# A minibinder against a Planctomycetota peroxiredoxin

The target was a thioredoxin-dependent peroxiredoxin from Planctomycetota, or possibly one domain of it. Its binding site combined a helical region and adjoining loop with a strand-and-loop segment presenting methionine and tyrosine side chains.

Target sequence: MAATGGDPIEPGAGAPAFELEDQNGTARRLADAGGAPLVLFFYPKDDTPGCTKQACGFQAAEAMLAEAGATVWGVSPQGVKSKRRFADKHGLAFPLLADDDAAVCAAYGVWQEKSMYGKKYAGVVRTTYLIDATGKVARRWDKVKVGGHVDEVLAALRG

Starting binder: QSWEDWSLADLEARLKVLIVEAKAYIAAHRKSPNATDEAEGDMLEQLRELKEALKDVRAMRRTGVFPGPGSPEDQIAILRRHVHESEVLIAQ

Co-folded model of the target and the binder:
Amino acid sequence: MAATGGDPIEPGAGAPAFELEDQNGTARRLADAGGAPLVLFFYPKDDTPGCTKQACGFQAAEAMLAEAGATVWGVSPQGVKSKRRFADKHGLAFPLLADDDAAVCAAYGVWQEKSMYGKKYAGVVRTTYLIDATGKVARRWDKVKVGGHVDEVLAALRG
Amino acid sequence: QSWEDWSLADLEARLKVLIVEAKAYIAAHRKSPNATDEAEGDMLEQLRELKEALKDVRAMRRTGVFPGPGSPEDQIAILRRHVHESEVLIAQ
């Protein structure tokens, strides 16, 4: 697993390049989303209540996101088989990217040490990046609370 | 009994215990001279998720309605794993 403690990418900076497989085994690179805004959301773990609500919220908003000119991709450190099961269970059609060594999560500064109940472990801080058509970070939502988040992202795209 | 076989009643009972334990730990942590805002924030977020899970389980038991996407069996499996992992995290 990658090292923790990197800094998140600041608005105005170039988004780090990556190549990850989605739930279908298709390679997805940051450059493949070029020419349009990308909502790239990082979530801790497939098939947990909060992450399911977040992913399903984006799925329900897919038409509105497309109308605003944007695509949405999700990233977490579970593998392709986990992404396939997660997508099948919940009807998720957009790419879910398997970052099973957490290298991309680390490059985006969202792979952090959590200190919980006297225990320390590495985990994803729930974070959403809006990446513009040129590959630069336009906005970052840190420590995302799932309720209302999709509406905040749609508002940012519109205005 | 394996966590993979827990009923909604099992989940409710276990979530109640987990919430009490999380609250007690957070309260003690706030009094620690080495407490950090980051650690407290992480634990408060997890506590919020436990409370939401309890609310969902109670609603499922009262109504028989499973409001999320996926079959009732899939939704219960998600809750089972969440509670199991929370017990591993919080216990001790």

All structures and effects described here were predicted by computation, and none rests on a binding measurement.

The 92-residue binder began with residues from all three of its helices gathered around target Met116 and Tyr117. Its third helix also lay against target Pro49, while acidic side chains paired with target Lys45, Lys53 and Arg126. Each variant carried one binder substitution and was compared with the current lead, initially the starting design.

## Helix contacts at target Met116 and Pro49

With D42V, in the second helix, predicted affinity was far lower. Binder Asp42 had rested against target Met116, whereas the valine variant could not be placed reliably on the target. The loss of a polar group or valine's poor fit to helices may have contributed.

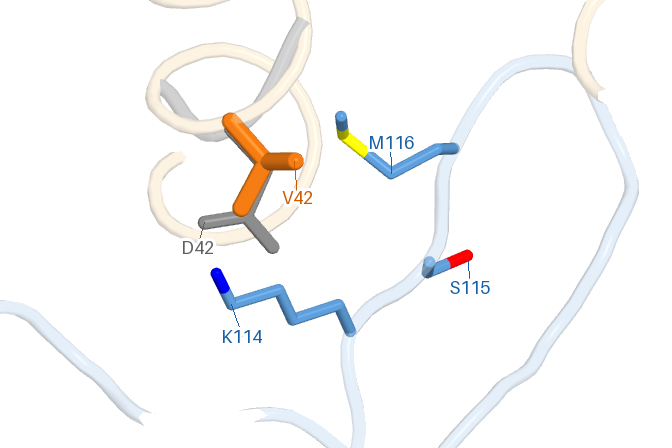
D42V is overlaid on the earlier pose, with the old side chain in gray, the new one in orange and target Lys114, Ser115 and Met116 in blue. Throughout, dashed lines are the polar contacts of just the one model drawn; the description keeps to bonds found in a majority of the models.

D42R also greatly reduced predicted binding and left the pose uncertain. Arginine is both polar and comfortable in helices, so the two results together suggested a more specific need for aspartate's small size or negative charge beside target Met116.

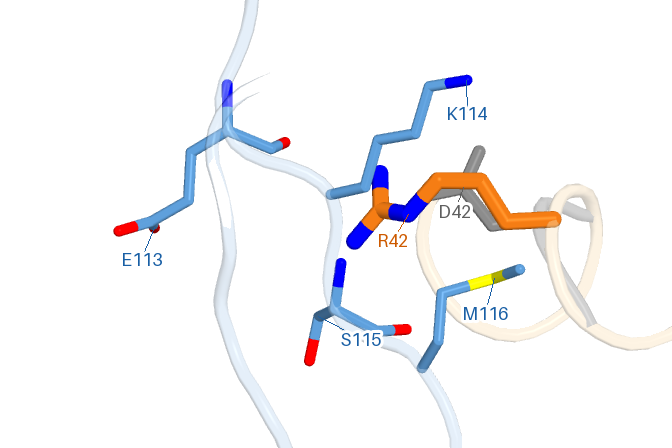
D42R is superimposed on the earlier pose beside target Glu113, Lys114, Ser115 and Met116.

I78L, in the third helix, was predicted to be harmful. Binder Ile78 had fitted against target Asp47, Thr48 and Pro49, but no dependable arrangement emerged for leucine. Since the two side chains differ only in branching, shape probably mattered here. The starting design remained the current lead.

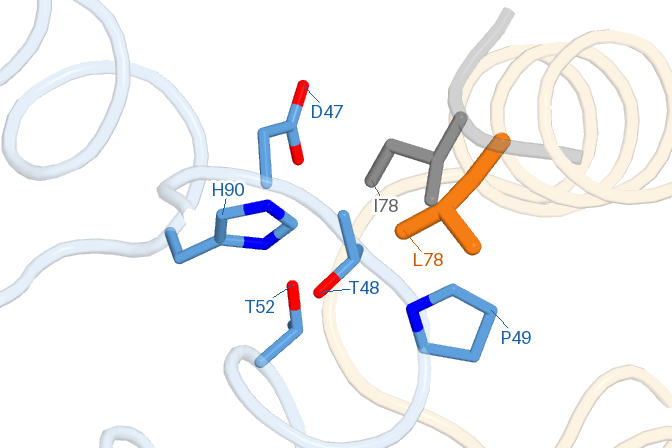
I78L is shown with target Asp47, Thr48, Pro49, Thr52 and His90.

## The binder loop and the second helix

G68F, in the loop before the third helix, greatly improved predicted binding. Glycine had made no persistent contact, while the phenylalanine lay against target Thr52, Lys53 and Cys56. Neighboring binder Pro69 exchanged its contact with target Cys56 for a backbone hydrogen bond to target His90. The ring probably buried surface that glycine had left uncovered, and this variant became the current lead.

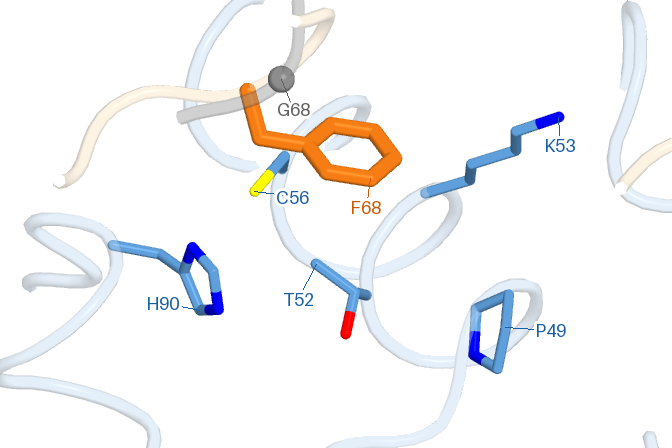
G68F is shown among target Pro49, Thr52, Lys53, Cys56 and His90.

D42V, repeated on the new lead, again gave far lower predicted affinity. Here binder Asp42 had touched target Lys114 and Met116 and hydrogen-bonded to the backbone of Ser115. Valine's side chain cannot form that bond, and the binder adopted a different pose in which Val42 only grazed target Lys45.

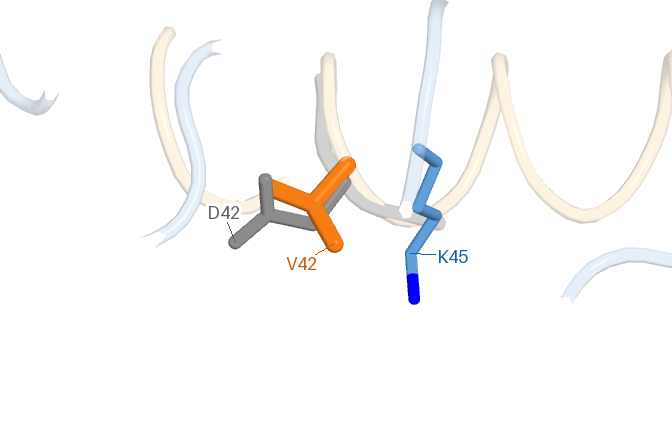
D42V appears near target Lys45, with the old binder overlaid on the new pose.

The loop substitution G70Q was predicted to be very harmful. Binder Gly70 had only brushed target Lys89. Glutamine lay against target His90 and hydrogen-bonded to its backbone and side chain, but binder Pro69 lost both its packing and its hydrogen bond there. Glycine may have permitted a loop shape worth more than the added bonds.

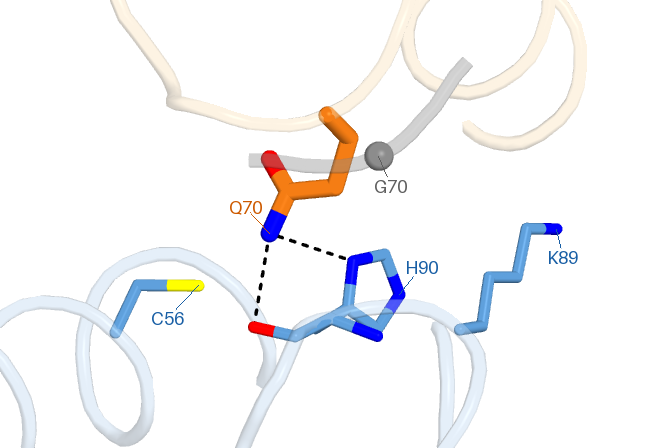
G70Q is drawn with target Cys56, Lys89 and His90.

Predicted binding was sharply reduced by R48Y, in the second helix. Binder Arg48 had lain alongside target Lys145, whereas the tyrosine met target Met116 in a different pose. Because the binder as a whole had moved, the loss could not be assigned to one contact.

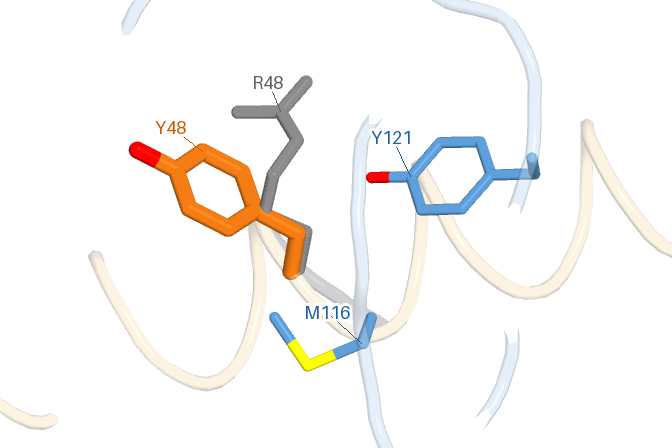
R48Y appears with target Met116 and Tyr121, with the old binder superimposed on the new pose.

## The third helix and its preceding loop

I90F, near the end of the third helix, lowered predicted affinity. Both side chains contacted target Tyr117, but binder Val88 lost its backbone hydrogen bond to target Lys119, and binder Pro69 shifted its packing from target His90 to Cys56. The bulkier ring may have nudged the helix out of position.

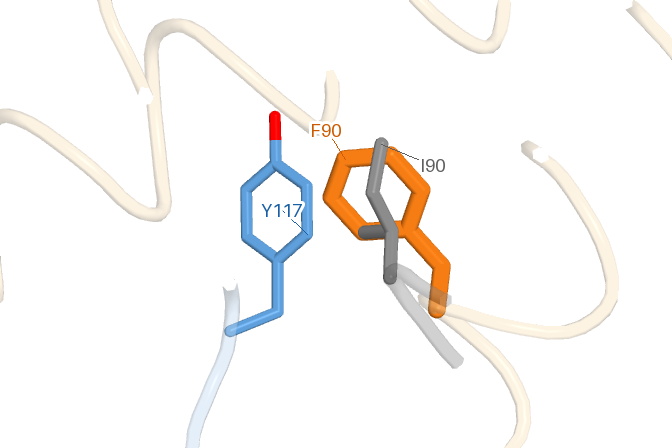
I90F is shown beside target Tyr117.

E85D left predicted binding essentially unchanged. The shorter acid preserved the salt bridge to target Lys45, and binder Pro69 gained contact with target Cys56. Either length appeared adequate for pairing the charges, and the current lead kept Glu85.

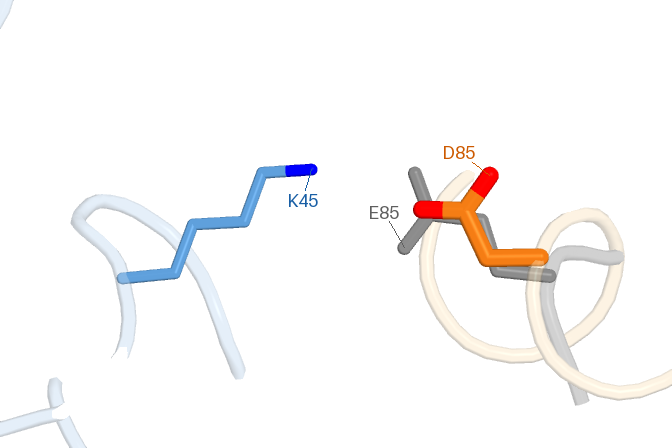
E85D is drawn with target Lys45.

With F68Q, predicted affinity was much lower. Binder Phe68 had covered target Thr52, Lys53 and Cys56, of which glutamine retained only Lys53. Binder Pro69 lost its hold on target His90 and touched Cys56 instead, while a new salt bridge from binder Glu38 to target Lys143 did not make up the difference. Like glycine, a flexible polar side chain seemed a poor replacement for a broad nonpolar ring.

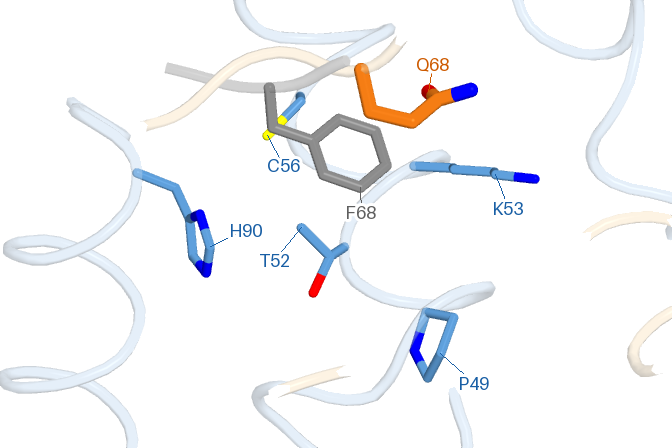
F68Q is shown among target Pro49, Thr52, Lys53, Cys56 and His90.

H82V, in the third helix, was predicted to be strongly harmful. Binder His82 had rested on target Pro49, and the variant yielded no trustworthy pose. A short, branched side chain perhaps could not reproduce the fit of a flat ring against proline.

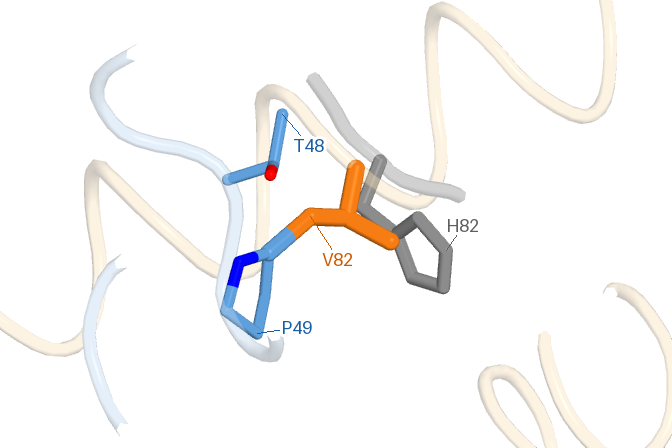
H82V appears beside target Thr48 and Pro49.

L79Y, one helical turn away, gave higher predicted affinity. Binder Leu79 had scarcely reached target Pro49, but tyrosine settled against it, and binder Phe68 gained contact with target His90. Aromatic rings often associate well with proline, which plausibly explained the gain. This variant, carrying both G68F and L79Y, became the current lead.

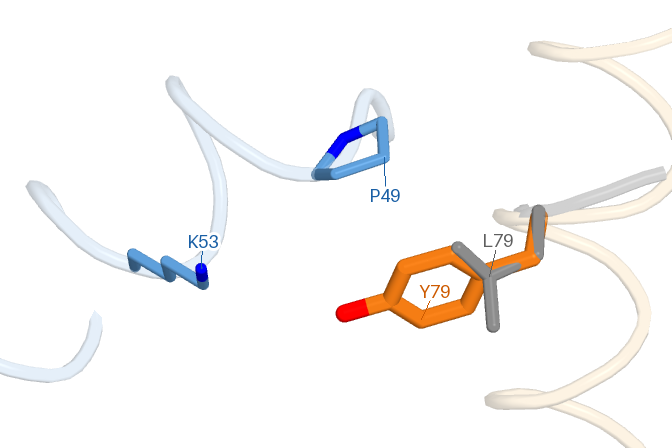
L79Y is drawn with target Pro49 and Lys53.

## Around target Met116, Tyr117 and Arg126

L89A, in the third helix, was predicted to be harmless, though not helpful enough to be kept. Alanine still touched target Met116 and Tyr117, without the backbone hydrogen bond that Leu89 had made to Lys119. Binder Ala39 lost contact with target Ser115, as did binder Asp42 and Met43 with target Met116, while binder Gln46 gained a hydrogen bond to the Ser115 backbone. Leucine's bulk appeared dispensable.

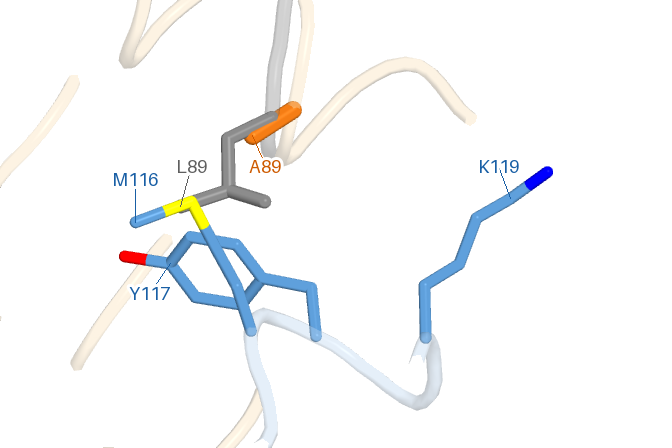
L89A is shown with target Met116, Tyr117 and Lys119.

Predicted binding was about the same after E49A, in the second helix. Binder Glu49 had formed a salt bridge with target Arg126, and alanine made no lasting contact. The ion pair may have done little more than repay the cost of displacing water from its charges.

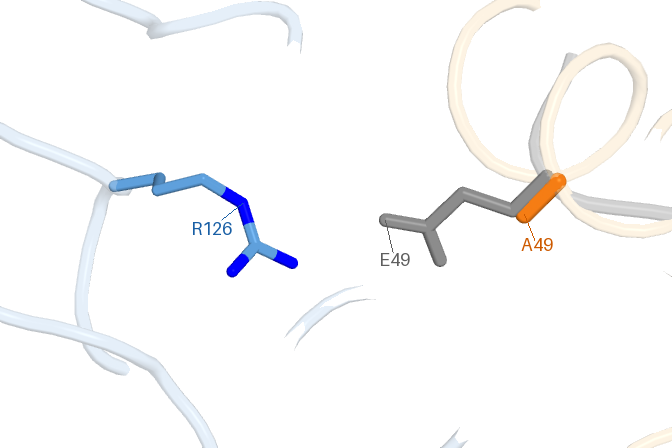
E49A appears near target Arg126.

M43L, in the same helix, made little difference to predicted affinity. Leucine contacted target Met116 and Tyr117 as methionine had, suggesting that either nonpolar side chain sufficed. Binder Ala22 and Ala39 lost contact with target Tyr117 and Ser115, respectively, and binder Leu89 lost its backbone hydrogen bond to target Lys119, all without evident cost.

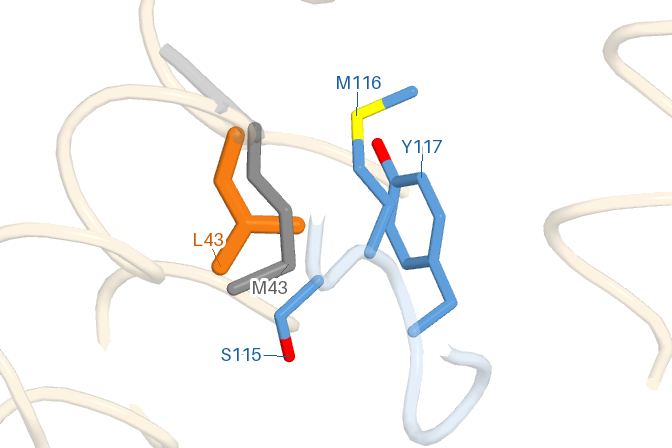
M43L is drawn with target Ser115, Met116 and Tyr117.

E49D was predicted to be roughly neutral. Aspartate kept the charge of binder Glu49 but lost the salt bridge to target Arg126 and found no stable partner. As with alanine, this implied that the bridge contributed little, and the current lead stayed in place.

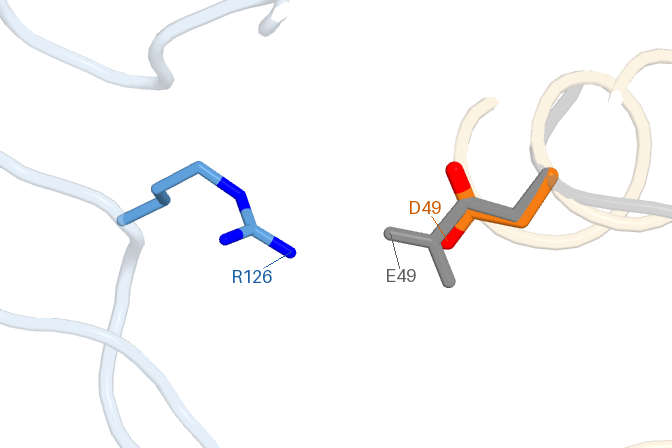
E49D is shown near target Arg126.

## What the target favored

The best design overall carried G68F and L79Y. Its predicted affinity was far higher than that of the starting design, and its interface was modelled with confidence.

Final binder: QSWEDWSLADLEARLKVLIVEAKAYIAAHRKSPNATDEAEGDMLEQLRELKEALKDVRAMRRTGVFPFPGSPEDQIAIYRRHVHESEVLIAQ

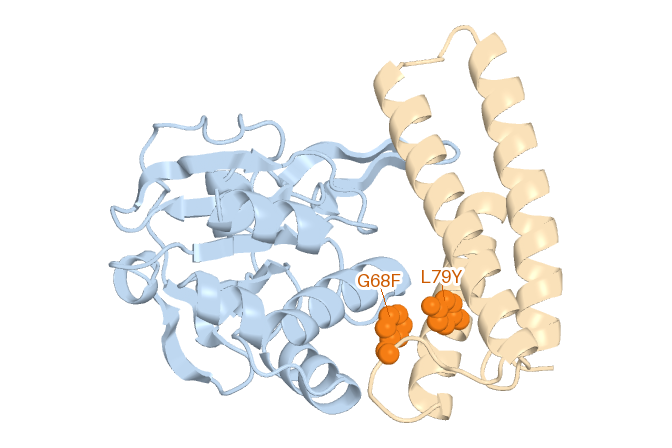
The final complex shows the target in pale blue and the binder in pale orange, with the G68F and L79Y side chains as orange spheres.

The predictions favored aromatic coverage of the target's helical region, with binder Phe68 across target Thr52, Lys53, Cys56 and His90, and binder Tyr79 and His82 against target Pro49. Nearby in the binder, they preferred isoleucine to leucine at position 78 and glycine to glutamine at position 70. In the second helix, they favored keeping Asp42 beside target Lys114, Ser115 and Met116, and Arg48 beside target Lys145.

Other binder positions were more forgiving. Predicted binding tolerated methionine or leucine at 43, leucine or alanine at 89, either acid at 85, and loss of the salt bridge at 49. The predictions weighed against valine or arginine at 42, tyrosine at 48, phenylalanine at 90, and removal of the rings at 68 or 82. Added aromatic bulk was thus predicted to help where the original residue had made little or no contact, and to harm where it replaced a side chain already seated against the target.